Researcher: The target is an IPExxxVDY family protein from Chlamydiota.

Target sequence: MDTIYTIVLFGEAERGEFRTAYLCQGLEDLDKYLGNPPYQSKGLYCAVQALLFKRRLIYFRVSEEGFSINDYLIGLKMLEQQTFIPNLDAIYMPGIGNQEVLDAVQPICKFYHSILLTNEADFYDYLYYK

Starting minibinder sequence: MSVSELLRELREIDRELKALARRVKNRRPSDSLRELDEELYALADRFNDAVFEIVRGGFSENRRLREARDDVINAIREVKDELARQ

In silico complex, binder last:
Amino acid sequence: MDTIYTIVLFGEAERGEFRTAYLCQGLEDLDKYLGNPPYQSKGLYCAVQALLFKRRLIYFRVSEEGFSINDYLIGLKMLEQQTFIPNLDAIYMPGIGNQEVLDAVQPICKFYHSILLTNEADFYDYLYYK
Amino acid sequence: MSVSELLRELREIDRELKALARRVKNRRPSDSLRELDEELYALADRFNDAVFEIVRGGFSENRRLREARDDVINAIREVKDELARQ
Repeated sequence: MDTIYTIVLFGEAERGEFRTAYLCQGLEDLDKYLGNPPYQSKGLYCAVQALLFKRRLIYFRVSEEGFSINDYLIGLKMLEQQTFIPNLDAIYMPGIGNQEVLDAVQPICKFYHSILLTNEADFYDYLYYK
Repeated sequence: MSVSELLRELREIDRELKALARRVKNRRPSDSLRELDEELYALADRFNDAVFEIVRGGFSENRRLREARDDVINAIREVKDELARQ
């Protein structure tokens, strides 16, 4: 039985509802739910790669990557309270350095034994294996 | 605080994970799978603390720390793979 690696990604989108999580099973789901990547955003570009590398992807829409702090705190609370995701291998929040968000996500990472990824280079290193 | 302290911690975690992978691979009936799994979780917990210190300290772009972090990720995967073979 192959293990399915699960990534929760916090990112911007063209479409969909803010502060809402989308289970994306293929590239057509990204287009359908979330649309095209907004200018200078990283989330949807990285989401494409996650799906191409056969990860289970949960995409949470925030209004501004790295900066819309309350969106992140709400999403992390939702993640903490949910029971549908039994395994979580990585949480990717491009551009995040805010201390409140880091304090909120750290216990979630400990619970799931998942890694926090905050920049594109680390995210691609994570996907590609050494 | 320092990058050098974090490098030392990550390299130590890597060494302990590699030793743990060997213990899992060579497990005898007297070695509890539960205890080996608990050792993995303890090392994973130390690793998570180090990752957060890197981010909080602003060291996320440091190449040596990134390489050490990646080595730990691979070592964790190896322990998990060995445990799954049991």

Modeller: Every structure and binding outcome here is a computer prediction, not a measurement.

Researcher: With the starting design as the reference, what does R69Y in binder helix 3 do?

Modeller: Predicted binding is reduced. The arginine rests against target I115 and forms a salt bridge with target D122. Tyrosine cannot supply that positive charge, a likely cause, though the variant cannot be placed reliably on the target.

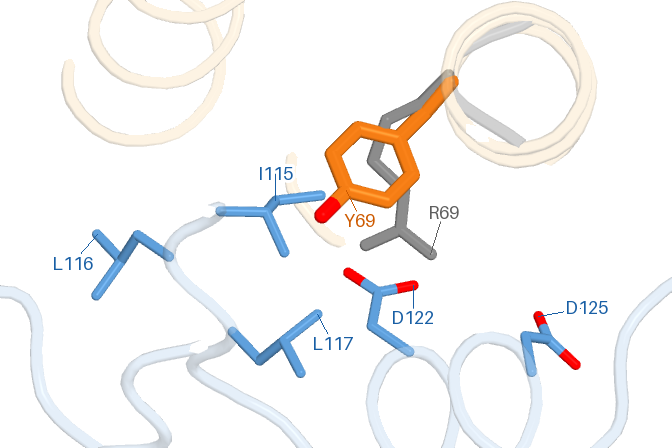
R69Y overlaid on the reference pose, with the old side chain gray, the new one orange, and target residues including I115 and D122 blue. These views use one predicted model apiece and draw its polar contacts as dashes; the text follows the consensus of the predictions, so the two can differ.

Researcher: What about Y41S/R69N, in helices 2 and 3?

Modeller: The pair also reduces predicted binding, leaving its position uncertain. It removes both the ring lying against target H113 and the charge paired with target D122, so this round cannot separate their effects.

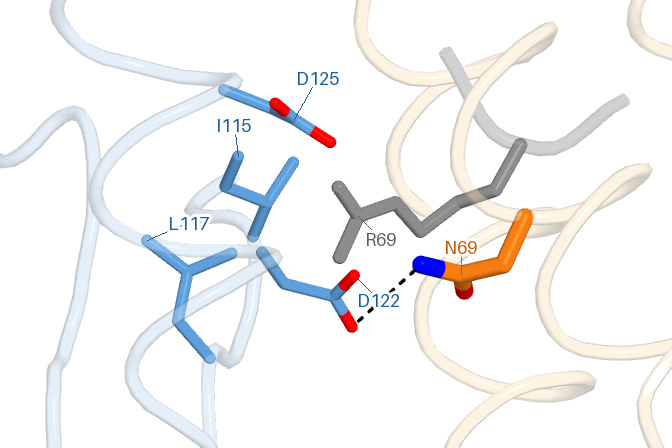
R69N beside target I115, L117, D122 and D125.

Researcher: And N74E in helix 3?

Modeller: Predicted binding is reduced. The asparagine only grazes target K130. An acid might seem suited to a neighbouring lysine, but no dependable arrangement emerges, and the contacts do not explain the loss.

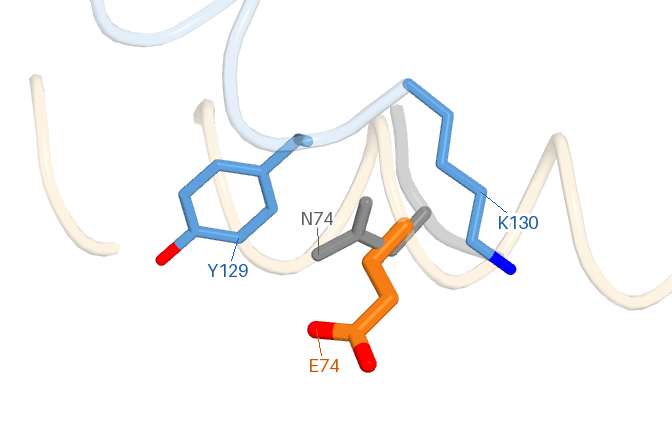
N74E near target Y129 and K130.

Researcher: How does R69V fare?

Modeller: It reduces predicted binding, with no trustworthy placement. Valine is hydrophobic like target I115, but short and uncharged. All three replacements at binder position 69 give up the salt bridge to target D122, suggesting that this pairing matters.

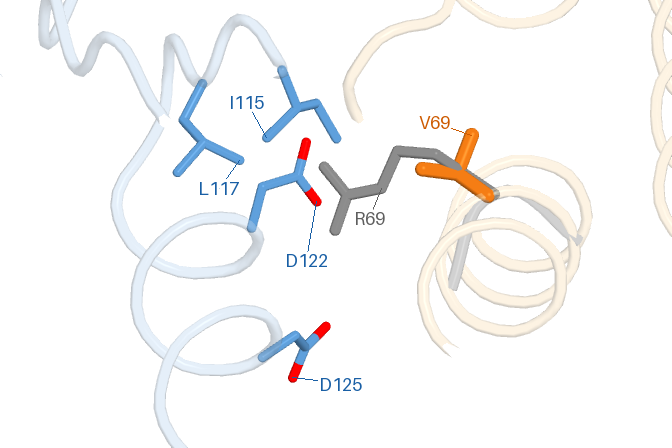
R69V overlaid on the reference pose, near target I115 and D122.

Researcher: What happens with Y41L/F52N, both in helix 2?

Modeller: Predicted binding is reduced, and the new contacts are unresolved. Binder F52 covers a largely hydrophobic patch of target L102, V105, Q106, C109 and L116. A short, polar asparagine probably covers it poorly, although losing the tyrosine against target H113 may contribute.

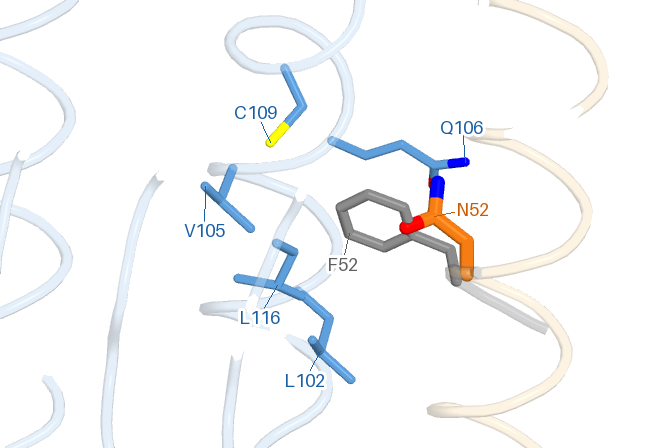
F52N overlaid on the reference pose, among target L102, V105, Q106, C109 and L116.

Researcher: And F52Y/R69N?

Modeller: This combination reduces predicted binding too. Tyrosine keeps the ring and adds a hydroxyl, while asparagine removes the charge facing target D122. With two swaps and no reliable pose, the tyrosine cannot be judged separately.

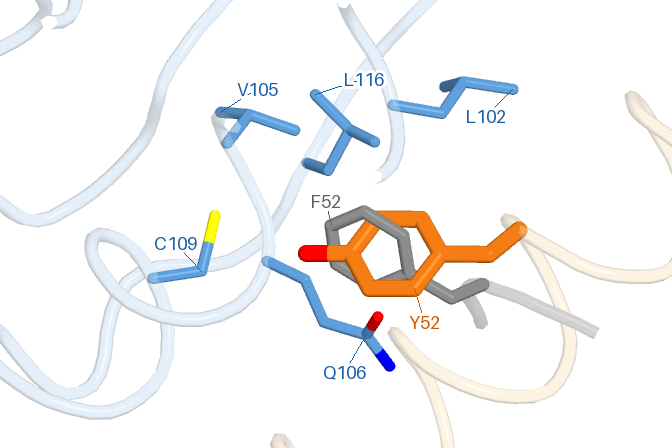
F52Y with target L102, V105, Q106, C109 and L116.

Researcher: What does Y41A do alone?

Modeller: Predicted binding is essentially unchanged, and the reference stays. Alanine loses the contact with target H113, and binder R66 also loses its salt bridge to target D122. Neither interaction appears essential.

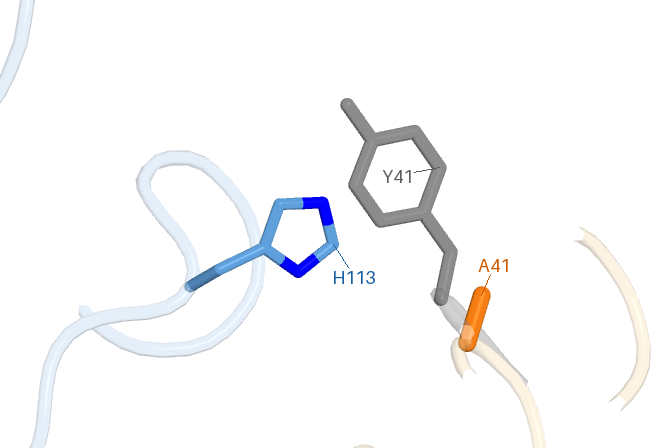
Y41A beside target H113.

Researcher: What about R56D in helix 2?

Modeller: Reversing that charge reduces predicted binding. The arginine forms a salt bridge with target D103 and a hydrogen bond with target Q106. Aspartate would plausibly repel that acid, though where the variant sits is unclear.

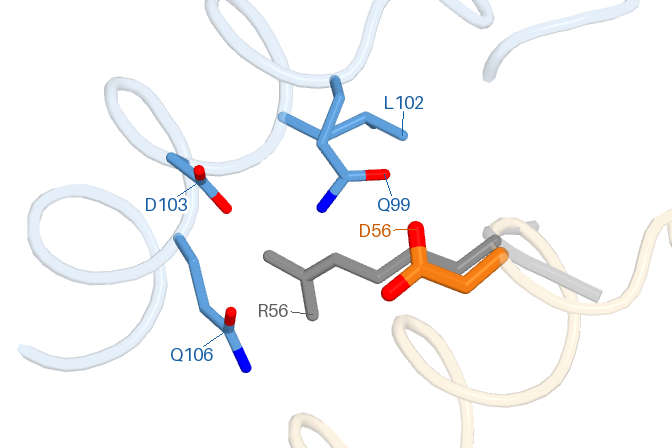
R56D overlaid on the reference pose, near target D103 and Q106.

Researcher: And S60T, in the loop between helices 2 and 3?

Modeller: Predicted binding is reduced. Serine only brushes target T118, N119 and D122, and the variant has no dependable placement. Such light contacts leave the cost of an added methyl group unexplained.

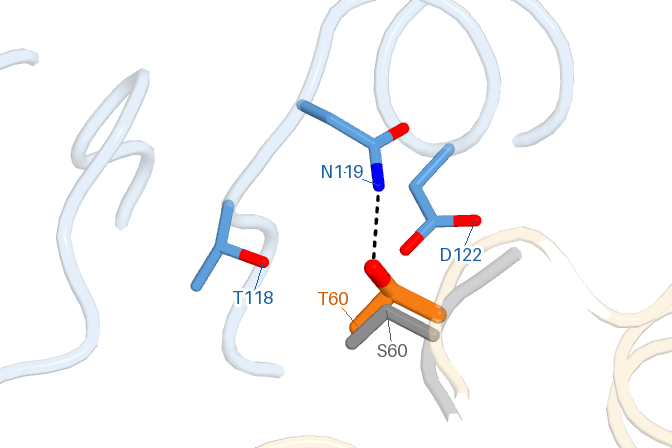
S60T near target T118, N119 and D122.

Researcher: How does R56M/E67Q compare?

Modeller: It reduces predicted binding, with the pose uncertain. Methionine cannot keep the salt bridge to target D103, while binder E67, in helix 3, has no lasting target contact to lose. That points toward position 56 without isolating it.

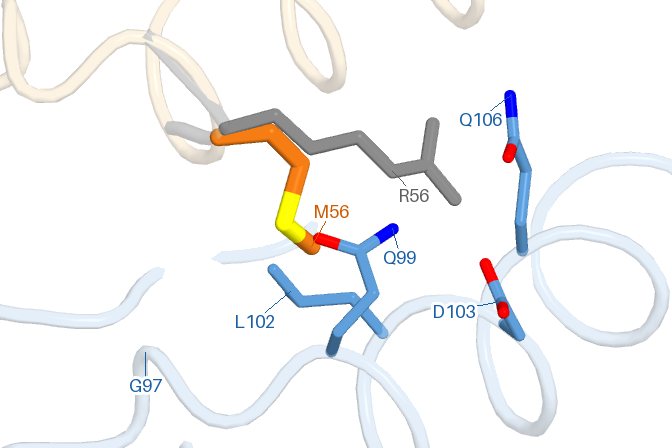
R56M overlaid on the reference pose, near target Q99, D103 and Q106.

Researcher: What does R66K in helix 3 do?

Modeller: Predicted binding is reduced despite the conserved charge. Arginine pairs with both target D122 and D125, and lysine may not reproduce its reach or hydrogen-bonding geometry. No reliable structure of the variant supports that inference, however.

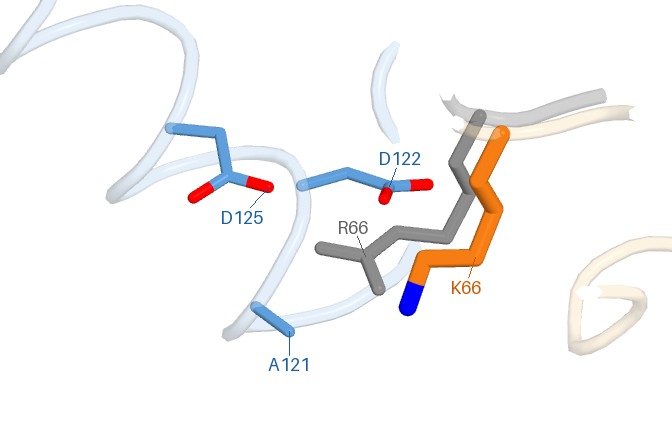
R66K beside target A121, D122 and D125.

Researcher: And N48S in helix 2?

Modeller: That swap reduces predicted binding. Asparagine lightly touches target C109, K110, H113, S114 and I115. Serine may be too short to fit there as well, but its contacts cannot be assigned.

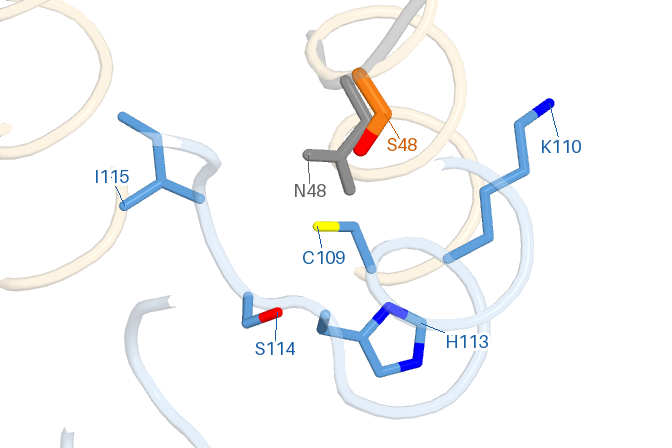
N48S overlaid on the reference pose, near target C109, S114 and I115.

Researcher: What happens with R77L in helix 3?

Modeller: Predicted binding is improved, and this becomes the reference. The arginine touches target Y129 but lies near the positively charged target R55. Leucine nestles against target Y5, Y126 and Y129, so relief of repulsion and better hydrophobic packing probably both help.

The binder also shifts. Its N48 now touches target I115 and hydrogen-bonds to the backbone of target L116, and its V55 meets target G97. Binder F52 loses contact with target C109, binder I73 with target I115, and binder R56 loses its hydrogen bond to target Q106.

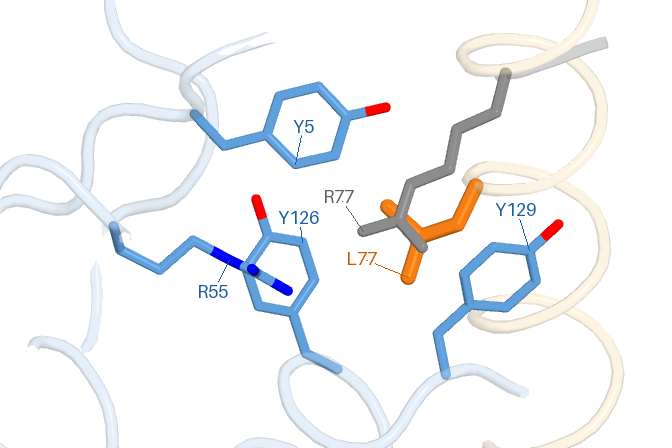
R77L among target Y5, R55, Y126 and Y129.

Researcher: On that reference, what does N48R do?

Modeller: Predicted binding is greatly reduced, and the variant has no convincing placement. Here asparagine hydrogen-bonds to the backbone of target S114 and L116 and rests against target I115. Since shorter serine and longer arginine both lose ground, the site seems to need this amide's size and geometry.

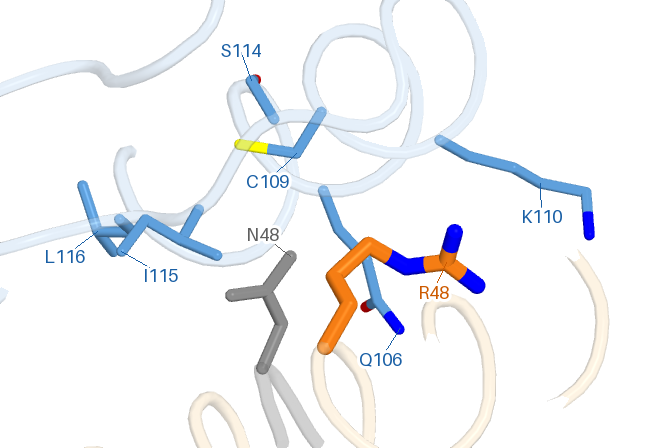
N48R beside target S114, I115 and L116.

Researcher: And D49S/S60E, in helix 2 and the following loop?

Modeller: Together they improve predicted binding, and both carry forward. Binder position 49 gives up a hydrogen bond to target Q106 and keeps no stable contact, while the new glutamate just grazes target N119. These contacts do not explain the gain, and neither swap can take sole credit.

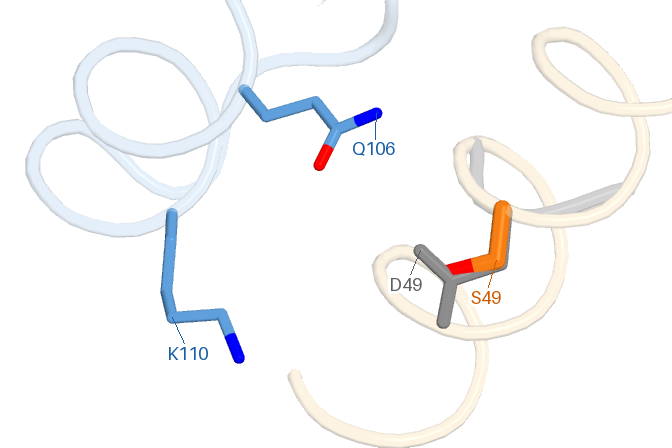
D49S near target Q106 and K110.

Researcher: What about D45N/R66Y, in helices 2 and 3?

Modeller: Predicted binding is reduced. Asparagine lies against target K110, which aspartate only brushes. Tyrosine keeps the arginine's contact with target A121 and adds packing and a hydrogen bond with target D125. Removing a positive charge near target acids might outweigh these additions, but the round does not isolate a cause.

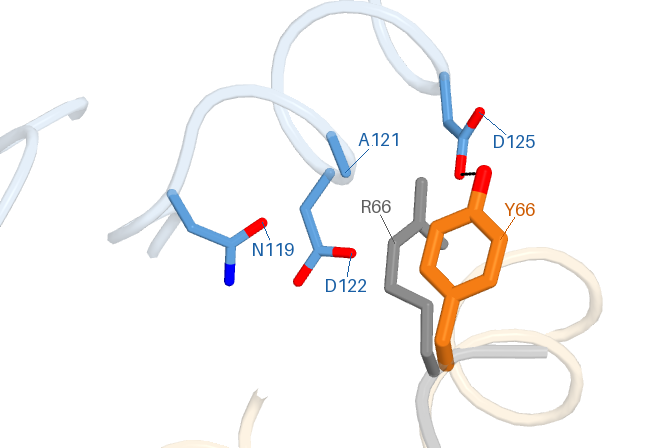
R66Y with target N119, A121, D122 and D125.

Researcher: How does I73F/L77F in helix 3 fare?

Modeller: It sharply reduces predicted binding, leaving no reliable pose. Binder I73 fits against target D122 and Y126, and binder L77 against target Y5, Y126 and Y129. Two rigid rings may overcrowd this surface, though either alone could be responsible.

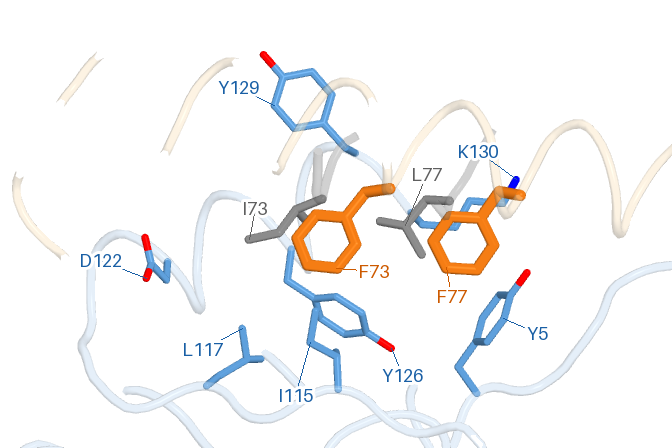
I73F/L77F near target Y5, D122, Y126 and Y129.

Researcher: And F52K in helix 2?

Modeller: Predicted binding is greatly improved, making this the reference. Lysine gives up the ring's contacts with target V105 and L116, but still lies against target L102, forms a salt bridge with target D103 and hydrogen-bonds to target Q106. Its long carbon chain and charged tip seem to suit this boundary between hydrophobic and polar surface, offering reach and charge that asparagine lacks. Binder N48 also gains packing against target L116, and binder S49 a hydrogen bond to target Q106.

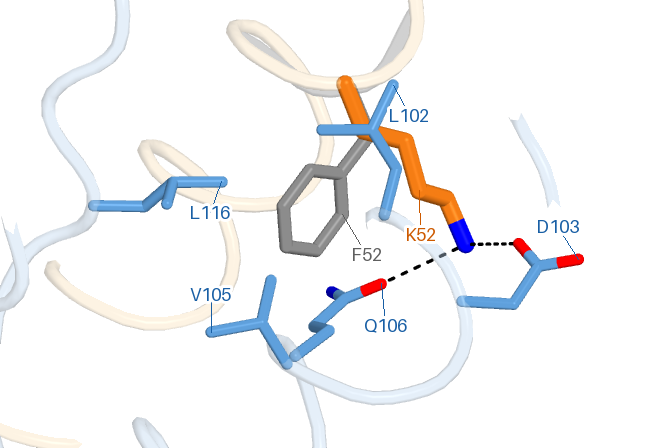
F52K among target L102, D103, V105, Q106 and L116.

Researcher: Which design ranks best overall?

Modeller: The one carrying D49S/F52K/S60E/R77L. Its predicted binding is greatly improved over the start, and its interface is modelled with confidence.

Final sequence: MSVSELLRELREIDRELKALARRVKNRRPSDSLRELDEELYALADRFNSAVKEIVRGGFEENRRLREARDDVINAILEVKDELARQ

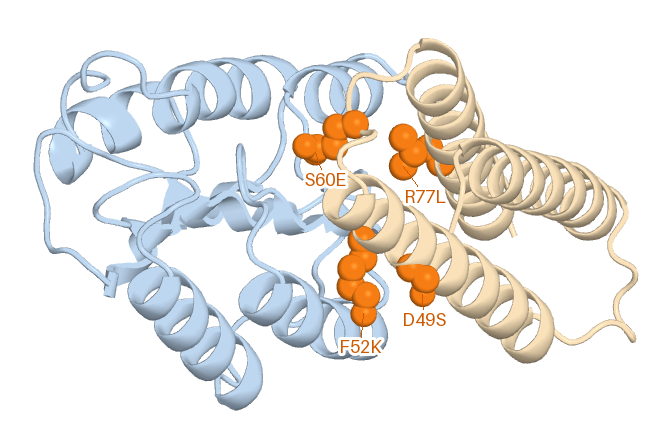
The final complex, with the target pale blue, the binder pale orange and side chains that differ from the start as orange spheres.

Researcher: What does this target want from a binder?

Modeller: On binder helix 2, the predictions favor long, positive side chains at 52 and 56, both pairing with target D103, and asparagine at 48 to bond with the backbone of target S114 and L116. Serine at 49 and glutamate at loop position 60 are favored as a pair, ending up hydrogen-bonded to target Q106 and T118 respectively. The ring at binder position 41 appears dispensable in the starting design.

On helix 3, they favor arginine at 69 facing target D122, keeping arginine at 66, and medium-sized aliphatic residues at 73 and 77 against the target's tyrosines.

They argue against an acid at binder position 56, a positive charge beside target R55, losing the charge at 69, resizing 48, or putting aromatic rings at both 73 and 77.